# Mutating a nanobody against a Stentor EF-hand protein

The binder covers a mostly helical surface of an EF-hand domain-containing protein from Stentor coeruleus, where hydrophobic side chains lie among charged ones, many acidic. The binder is a nanobody with three variable loops, CDR1 to CDR3, numbered sequentially rather than by an antibody scheme. All structures and binding outcomes here come from computer prediction, not measurement.

Target: MDNFTPEEIQQFNDINKALERGDLTRVNELFNLIDRNHNGTIESSEIKLMMEHMLGESASDEEVAGIILELDTNKNGVIDINEFIYLMKDKYGSN

Starting nanobody: DVQLQASGGGSVQAGGSLRLSCVASQNIFSRATVGWYRQVPGSQRERVALIIKERIYYAGSVEGRFTISRDNAKNSIYLQMNNLKPEDSAVYYCRALFLFVYWGQGTQVTVSS

The predicted pose of the binder on its target:
């Protein structure tokens, strides 16, 4: 099982703080952290792993599945970098 | 900065109604799982109502009395609480979940008999 290291957990937290202030410069870095098999796309299992690890028992399987459905906008079972960047800009960006 | 601000709490007699509001400082509620939770001192925080995609879930103790809704244009979620009971007294927290979890600061609801 591919666990997140303490350094990776800190990296997630730092990127979240950047996102909270509208700083999108580390979104590619976030993508790469979630892409655990490094195949250039994020699979639903990778999102589930990240959310379960970072959120623990506070997120239900239904909540995780719902987020995956929102991320996988073309319903092909994977999220590419462009879809990811678009969604992150939509949620955290200022226009 | 991301901020979730809950409001609308207060004191009310049993049988009364309150409407809680939670507004976000950014576009946090769009595409997010959103919900309301409550906590009585000394207890674990309990899920009250949740919107996942198009489905709504309620705790059994509040079903039929509480209604959760979302207004993406106002970047807000609401909890309409009708027929309030003393056991509904708690601090109510709004929550947004996408990749990260964001919590509101809470608003106190006190229902007297």
């Amino acid at each position: 099982m591919d666990n997140f290291t303490p350094e990776e957990i800190q990296q997630f937290n730092d990127i979240n703080k950047a996102l909270e202030r509208g700083d999108l410069t580390r979104v590619n870095e976030l993508f790469n952290l979630i892409d655990r098999n490094h195949n250039g796309t994020i699979e639903s299992s990778e999102i589930k792993l990240m959310m379960e690890h970072m959120l623990g028992e506070s997120a239900s399987d239904e909540e995780v599945a719902g987020i995956i459905l929102e991320l996988d906008t073309n319903k092909n079972g994977v999220i590419d970098i462009n879809e990811f960047i678009y969604l992150m800009k939509d949620k955290y960006g200022s226009n | 900065d991301v901020q979730l601000q809950a409001s609308g709490g207060g004191s009310v007699q049993a049988g009364g109604s309150l409407r809680l509001s939670c507004v976000a400082s950014q576009n946090i509620f769009s595409r997010a799982t959103v919900g309301w939770y409550r906590q009585v001192p000394g207890s674990q925080r309990e899920r009250v109502a949740l919107i996942i995609k198009e489905r709504i879930y309620y705790a059994g103790s509040v079903e039929g009395r509480f209604t959760i809704s979302r207004d993406n244009a106002k970047n807000s979620i609401y909890l309409q609480m009708n027929n309030l009971k003393p056991e509904d007294s708690a601090v109510y927290y709004c929550r947004a979940l996408f990749l990260f979890v964001y919590w509101g600061q809470g608003t106190q609801v006190t229902v007297s008999s």

Each design mutates the working design, meaning the best nanobody so far, and is compared with it.

## Design 1

Lys53 in CDR2 touches target Leu69 and forms a salt bridge with target Glu70. Does mutating lysine 53 to arginine leave predicted binding unchanged?

Result: No, predicted binding goes up, and this becomes the working design. Arginine keeps those contacts and also reaches target Gly66. Its broad, flat charged group probably covers more of the helix while still pairing with the acid.

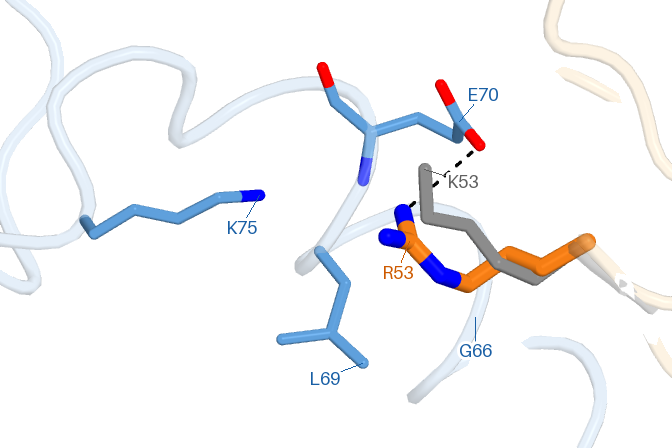
Lysine 53 to arginine beside target Gly66, Leu69, Glu70 and Lys75, with the old side chain gray, the new orange and target residues blue. Here and below, any dashes link polar atoms that lie close in one sampled model; the text counts only contacts that most of the models share.

## Design 2

Thr33 in CDR1 touches target Glu63, and Ile52 in CDR2 touches target Glu62 and Glu63. Is the interaction likely to be reinforced by mutating threonine 33 to alanine and isoleucine 52 to valine?

Result: Yes, likely reinforced, and both mutations join the working design. Both new residues touch target Glu63, and binder Arg31 regains a salt bridge to target Glu70 lost in design 1. Smaller side chains may let the loops settle more comfortably, though neither mutation can be credited alone.

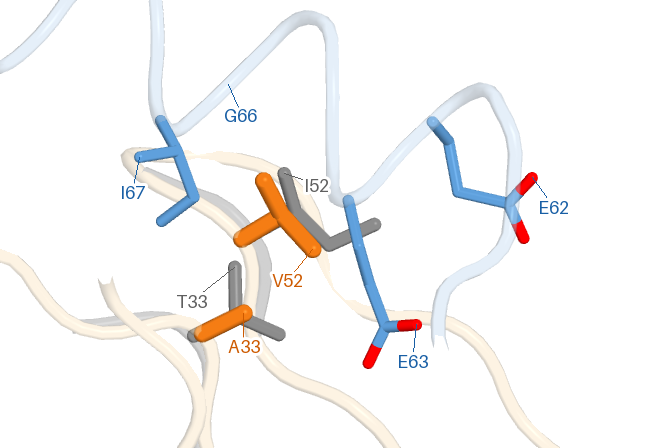
Threonine 33 to alanine and isoleucine 52 to valine, with target Glu62, Glu63, Gly66 and Ile67.

## Design 3

Val101 in CDR3 rests against target Leu55. Is predicted binding better or worse after mutating valine 101 to histidine?

Result: Much worse. The nanobody can no longer be placed reliably on the target. A larger, polar ring plausibly suits the leucine less well than compact, hydrophobic valine.

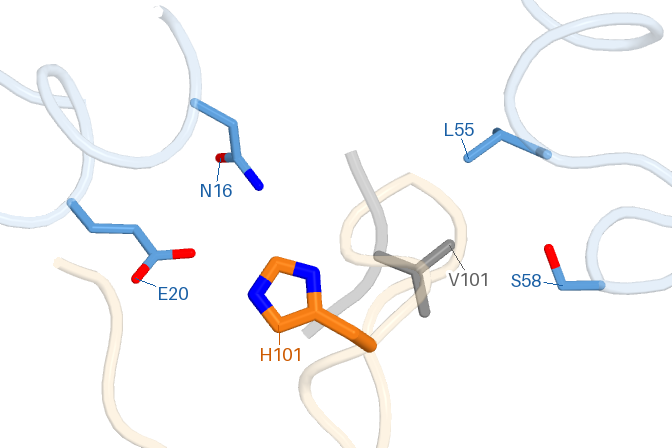
Valine 101 to histidine, laid onto the earlier pose, with target Asn16, Glu20, Leu55 and Ser58.

## Design 4

Phe29 in CDR1 grazes target Lys91, while Arg55 in CDR2 has no lasting target contact. True or false: mutating phenylalanine 29 to tyrosine and arginine 55 to glutamate weakens predicted binding.

Result: True. Neither residue gains a contact, and backbone hydrogen bonds from binder Val2 to target Glu20 and binder Asn27 to target Lys91 disappear. The effect seems indirect, and this design cannot separate the two mutations.

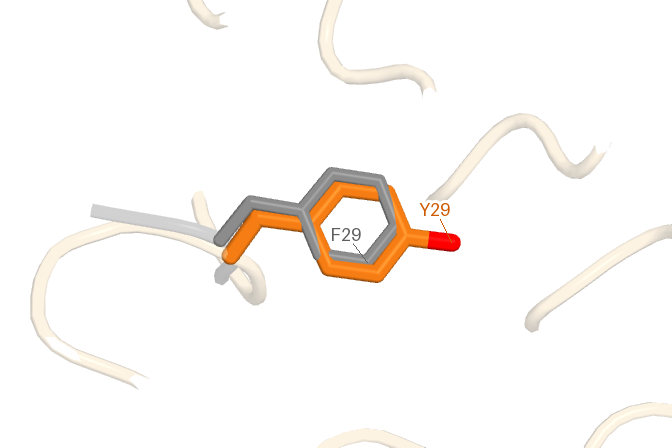
Phenylalanine 29 to tyrosine, with no target residue near enough to draw.

## Design 5

In CDR3, Arg95 forms a salt bridge with target Glu63 and a hydrogen bond to the backbone of target Ser58. Leu99 nestles among target Met50, Phe84 and Met88. Does mutating arginine 95 to leucine and leucine 99 to phenylalanine leave predicted binding unchanged?

Result: No, it drops sharply. Phe99 reaches more hydrophobic target residues, including Ile34, Ile47 and Ile79, but Leu95 loses the polar bonds and only brushes target Leu55. The lost charge pair, crowding by the ring, or both could be responsible.

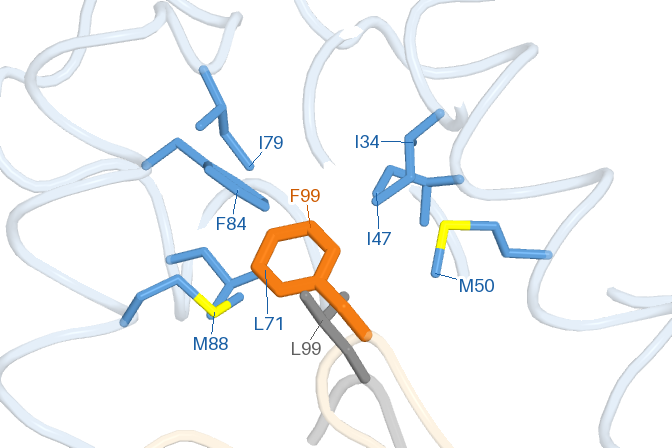
Leucine 99 to phenylalanine among target Ile34, Ile47, Met50, Leu71, Ile79, Phe84 and Met88.

## Design 6

Ala32 in CDR1 lightly contacts target Ile67 and Lys91. Is the interaction likely to be reinforced by mutating alanine 32 to threonine?

Result: No, likely undermined. Threonine hydrogen-bonds to target Lys91, but binder Asn27 and Ile28 lose backbone hydrogen bonds to that lysine. The new bond appears to come at the expense of a better arrangement.

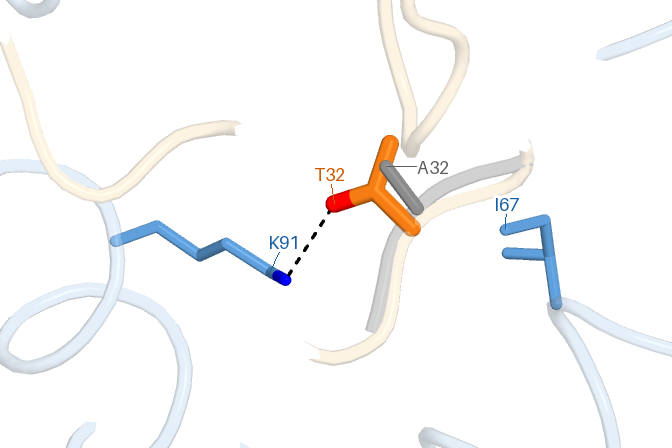
Alanine 32 to threonine, with target Ile67 and Lys91.

## Design 7

Phe29 only skims target Lys91. Is predicted binding better or worse after mutating phenylalanine 29 to tyrosine alone?

Result: Worse, so this mutation is unfavorable even without Glu55. Tyrosine makes the same faint contact, while binder Val2 and Gln26 lose touch with target Tyr92. The added hydroxyl may disturb the loop, but its own contacts do not explain the decline.

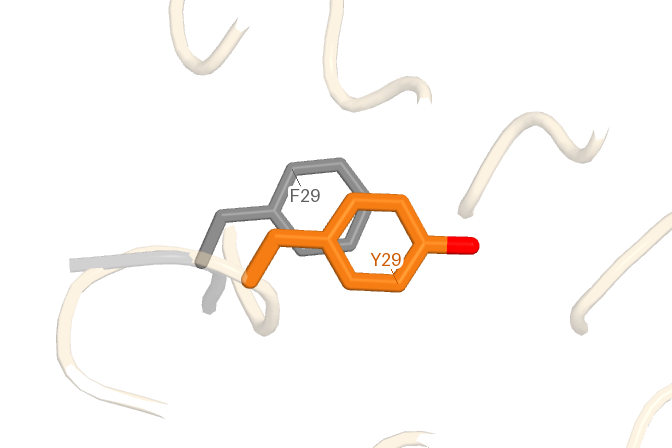
Phenylalanine 29 to tyrosine, again without a target residue close enough to show.

## Design 8

Ser30 in CDR1 hydrogen-bonds through its backbone to target Lys91. True or false: mutating serine 30 to arginine makes a weaker predicted binder.

Result: True. Arginine keeps that bond and adds a salt bridge to target Asp90, but binder Val2 loses its backbone bond to target Glu20 and its contact with target Tyr92. The new charge pair apparently does not repay those losses.

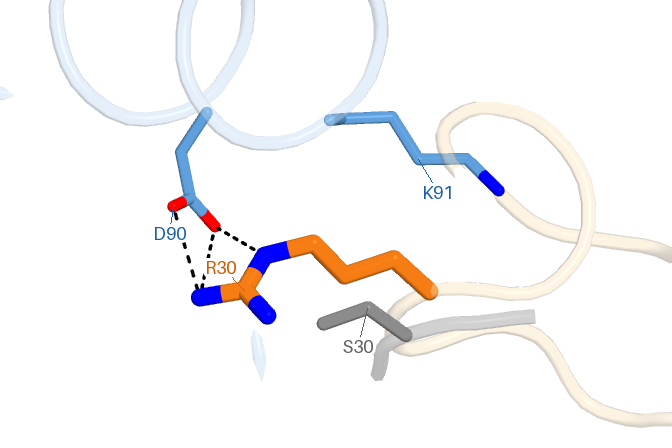
Serine 30 to arginine, with target Asp90 and Lys91.

## Design 9

Ser30 bonds to target Lys91, and Ala32 sits at the fringe of target Ile67 and Lys91. Does combining serine 30 to arginine with alanine 32 to threonine leave predicted binding unchanged?

Result: No, it goes down. Arg30 pairs with target Asp90 and Thr32 bonds to target Lys91, yet binder Asn27 again loses its backbone bond to the lysine. Neither mutation rescues the other.

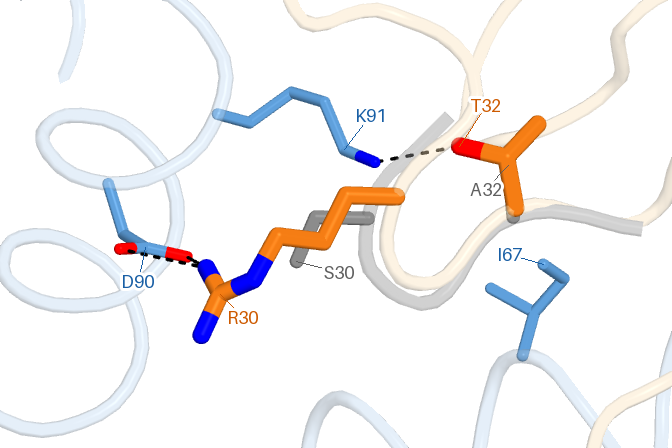
Serine 30 to arginine and alanine 32 to threonine, with target Ile67, Asp90 and Lys91.

## Design 10

Ser30 meets target Lys91, and Val101 meets target Leu55. Is the interaction likely to be reinforced by mutating serine 30 to arginine and valine 101 to histidine?

Result: No, likely severely undermined. Arg30 pairs with target Asp90, and His101 does reach target Leu55. Given designs 3 and 8, histidine probably causes most of the drop: touching the leucine need not mean suiting it.

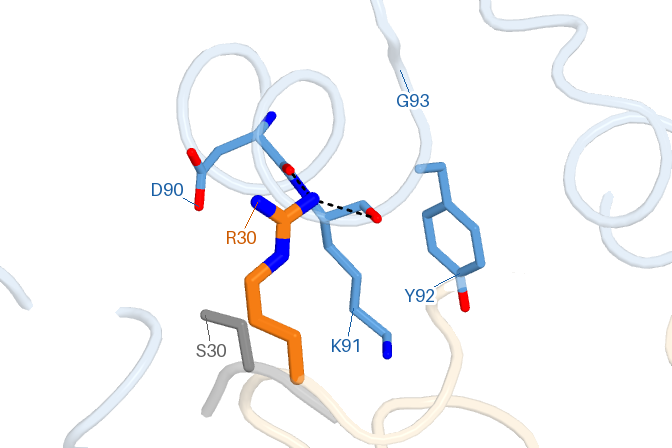
Serine 30 to arginine, with target Asp90, Lys91, Tyr92 and Gly93.

## Design 11

Ile28 in CDR1 leans on target Tyr92 and hydrogen-bonds through its backbone to target Lys91. Is predicted binding better or worse after mutating isoleucine 28 to proline?

Result: Worse. The backbone bond survives, but residue 28 loses target Tyr92, as do binder Val2 and Gln26. Isoleucine's shape probably helps hold this small cluster around the aromatic ring.

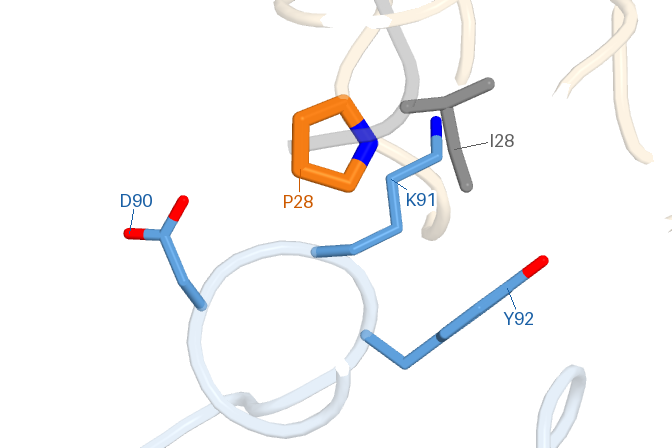
Isoleucine 28 to proline, with target Asp90, Lys91 and Tyr92.

## Design 12

Phe98 in CDR3 lies against target Ile67, Leu71 and Lys91. True or false: mutating phenylalanine 98 to glutamate weakens predicted binding.

Result: True, and greatly. No dependable binding arrangement emerges. Glutamate could in principle pair with the lysine, but losing the ring and placing a charge beside hydrophobic residues probably costs far more.

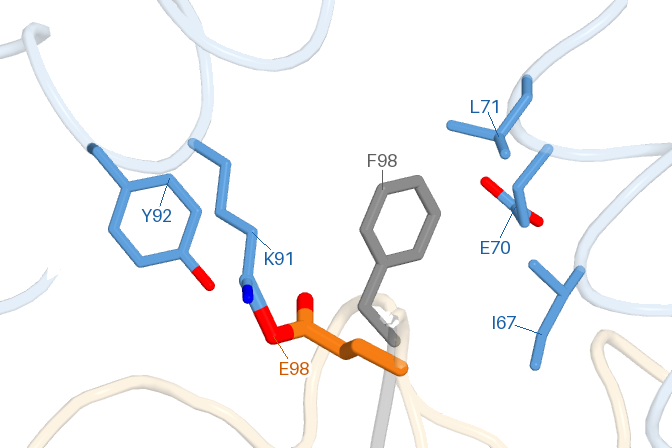
Phenylalanine 98 to glutamate, with target Ile67, Glu70, Leu71, Lys91 and Tyr92.

## Design 13

Ala32 brushes target Ile67 and Lys91, while Val101 contacts target Leu55. Does mutating alanine 32 to threonine and valine 101 to histidine leave predicted binding unchanged?

Result: No, it falls steeply, and the nanobody's placement becomes uncertain. Histidine alone does the same, so it is the likelier main cause.

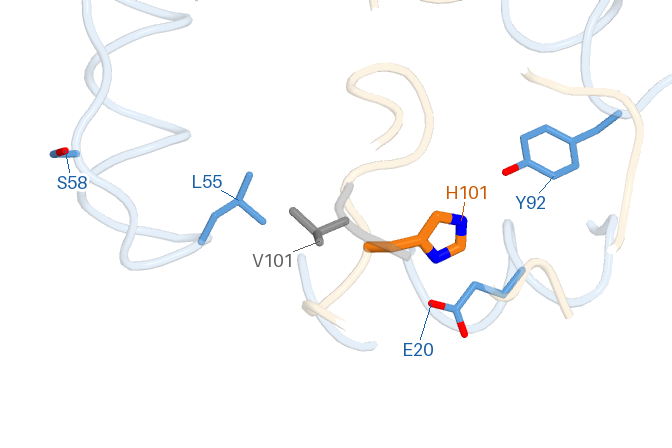
Valine 101 to histidine, with target Glu20, Leu55, Ser58 and Tyr92.

## Design 14

Phe29 and Ala32 both graze target Lys91, and Ala32 also target Ile67. Is the interaction likely to be reinforced by mutating phenylalanine 29 to tyrosine and alanine 32 to threonine?

Result: No, likely undermined. Tyr29 makes no consistent contact. Thr32 bonds to target Lys91 while binder Asn27 and Ile28 lose backbone bonds to it, suggesting the same poor trade as in design 6.

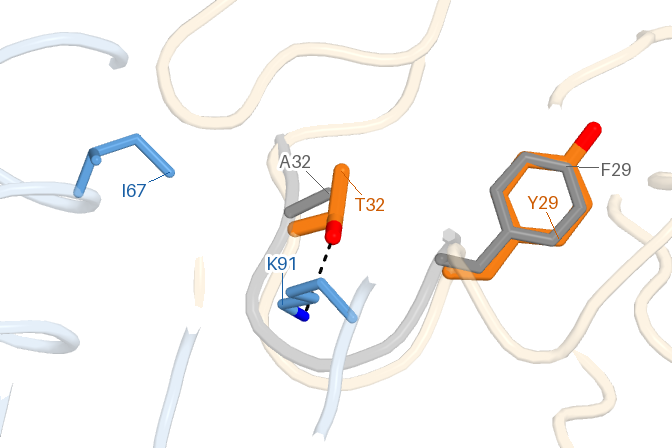
Phenylalanine 29 to tyrosine and alanine 32 to threonine, with target Ile67 and Lys91.

## Design 15

Leu97 in CDR3 fits against target Met51, Ala59 and Glu63. Is predicted binding better or worse after mutating leucine 97 to alanine?

Result: Far worse. Alanine makes only glancing contact with target Glu63 and Ile67. Its methyl group is probably too short to fill the space beside target Met51.

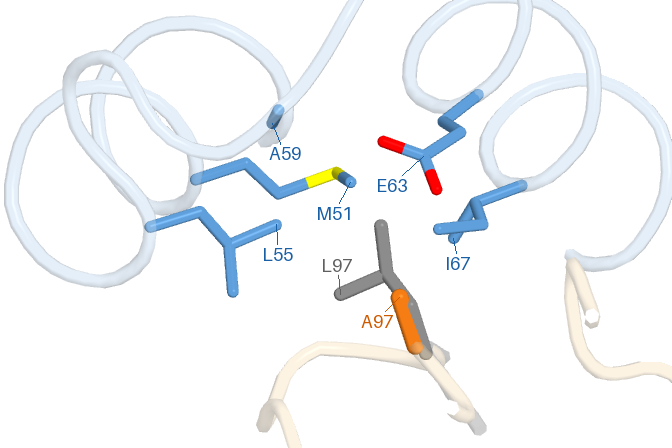
Leucine 97 to alanine, with target Met51, Leu55, Ala59, Glu63 and Ile67.

## Design 16

Arg31 in CDR1 touches target Leu87 and forms a salt bridge with target Glu70. True or false: mutating arginine 31 to asparagine makes a weaker predicted binder.

Result: True. Asparagine hydrogen-bonds to target Glu70 but no longer reaches target Leu87. A short, neutral side chain seems to replace neither arginine's reach nor its charge.

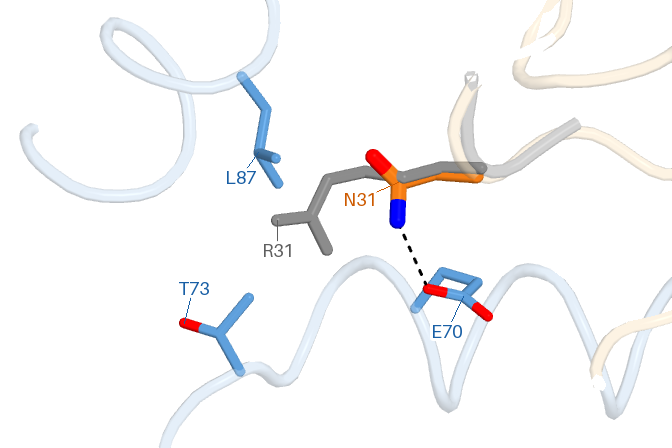
Arginine 31 to asparagine, with target Glu70, Thr73 and Leu87.

## Design 17

Arg31 contacts target Glu70 and Leu87, and Ala33 contacts target Glu63. Does mutating arginine 31 to phenylalanine and alanine 33 to threonine leave predicted binding unchanged?

Result: Yes, about unchanged, and the working design stays. The pose shifts: Phe31 lies against target Lys91 and Tyr92, while Thr33 just skims target Glu63. The ring's new contacts may offset the lost salt bridge.

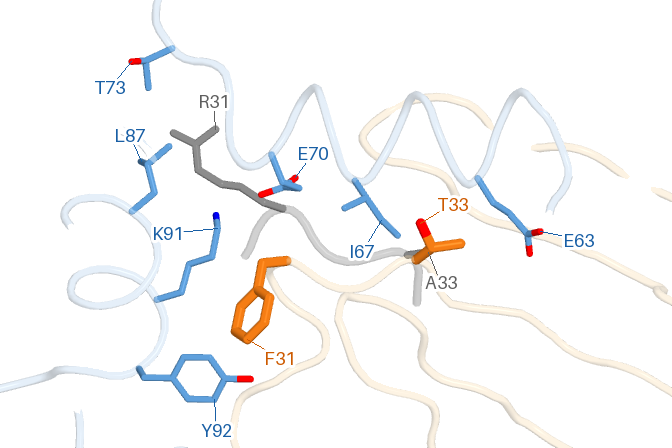
Arginine 31 to phenylalanine and alanine 33 to threonine, with target Glu63, Ile67, Glu70, Thr73, Leu87, Lys91 and Tyr92.

## Design 18

Ile28 contacts target Lys91 and Tyr92, and Arg31 contacts target Glu70 and Leu87. Is the interaction likely to be reinforced by mutating isoleucine 28 to leucine and arginine 31 to phenylalanine?

Result: No, likely undermined. Leu28 has no stable contact, and Phe31 only grazes target Glu70 and Lys91. Here the ring seems to find nothing to compensate with, though the blame cannot be divided.

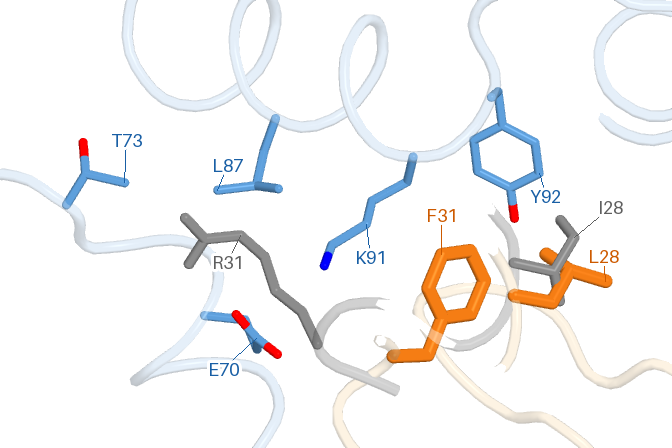
Isoleucine 28 to leucine and arginine 31 to phenylalanine, with target Glu70, Thr73, Leu87, Lys91 and Tyr92.

## Design 19

Arg95 bonds to target Ser58 and Glu63, and Phe100 in CDR3 sits among target Phe12, Asn16, Leu19 and Leu30. Is predicted binding better or worse after mutating arginine 95 to aspartate and phenylalanine 100 to leucine?

Result: Much worse, with no trustworthy pose. Aspartate may repel target Glu63, and leucine may underfill the ring's site. Either or both could explain the loss.

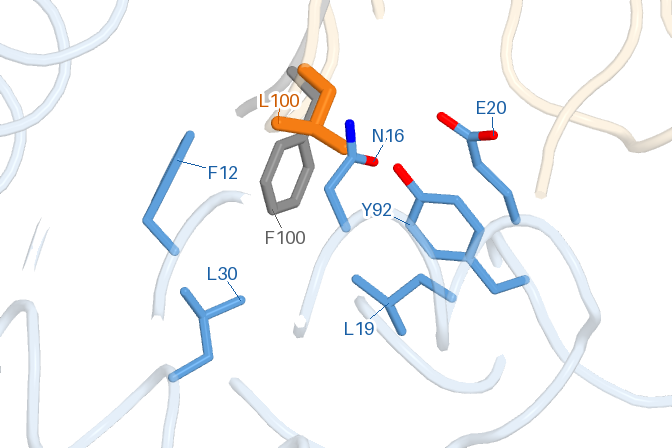
Phenylalanine 100 to leucine, laid onto the earlier pose, with target Phe12, Asn16, Leu19, Glu20, Leu30 and Tyr92.

## The best design

Design 2 is the best overall, carrying lysine 53 to arginine, threonine 33 to alanine and isoleucine 52 to valine. It is predicted to bind far better than the starting nanobody, with moderate confidence in the interface.

Final nanobody: DVQLQASGGGSVQAGGSLRLSCVASQNIFSRAAVGWYRQVPGSQRERVALIVRERIYYAGSVEGRFTISRDNAKNSIYLQMNNLKPEDSAVYYCRALFLFVYWGQGTQVTVSS

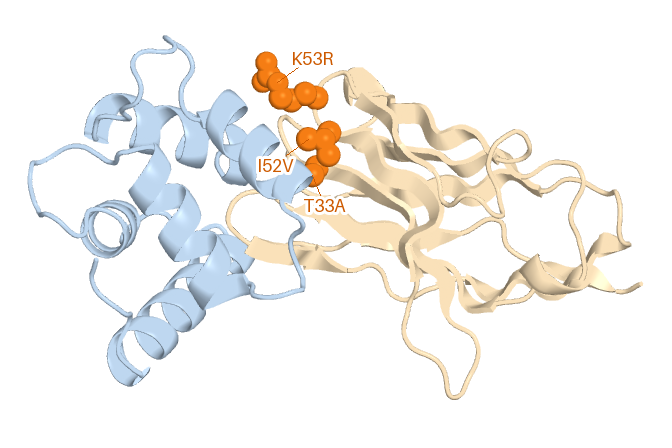
The final complex, with the target pale blue, the binder pale orange and side chains that differ from the start as orange spheres.

## What this target wants

The predictions favor a hydrophobic CDR3, with binder Leu97, Phe98, Leu99, Phe100 and Val101 against the target's nonpolar surface. Shrinking 97 to alanine, putting glutamate at 98 or putting histidine at 101 each costs heavily. The evidence at 99 and 100 comes only from paired mutations.

Facing the target's acids, they favor binder Arg53 at Glu70 and, less directly, Arg95 at Glu63, with small residues at binder positions 33 and 52 as a pair. Binder Arg31 also suits target Glu70, though one design does about as well without it.

Around target Lys91 and Tyr92, they favor keeping binder Ile28, Phe29, Ser30 and Ala32. Avoid adding polar bonds here at the cost of the existing backbone bonds and aromatic contacts.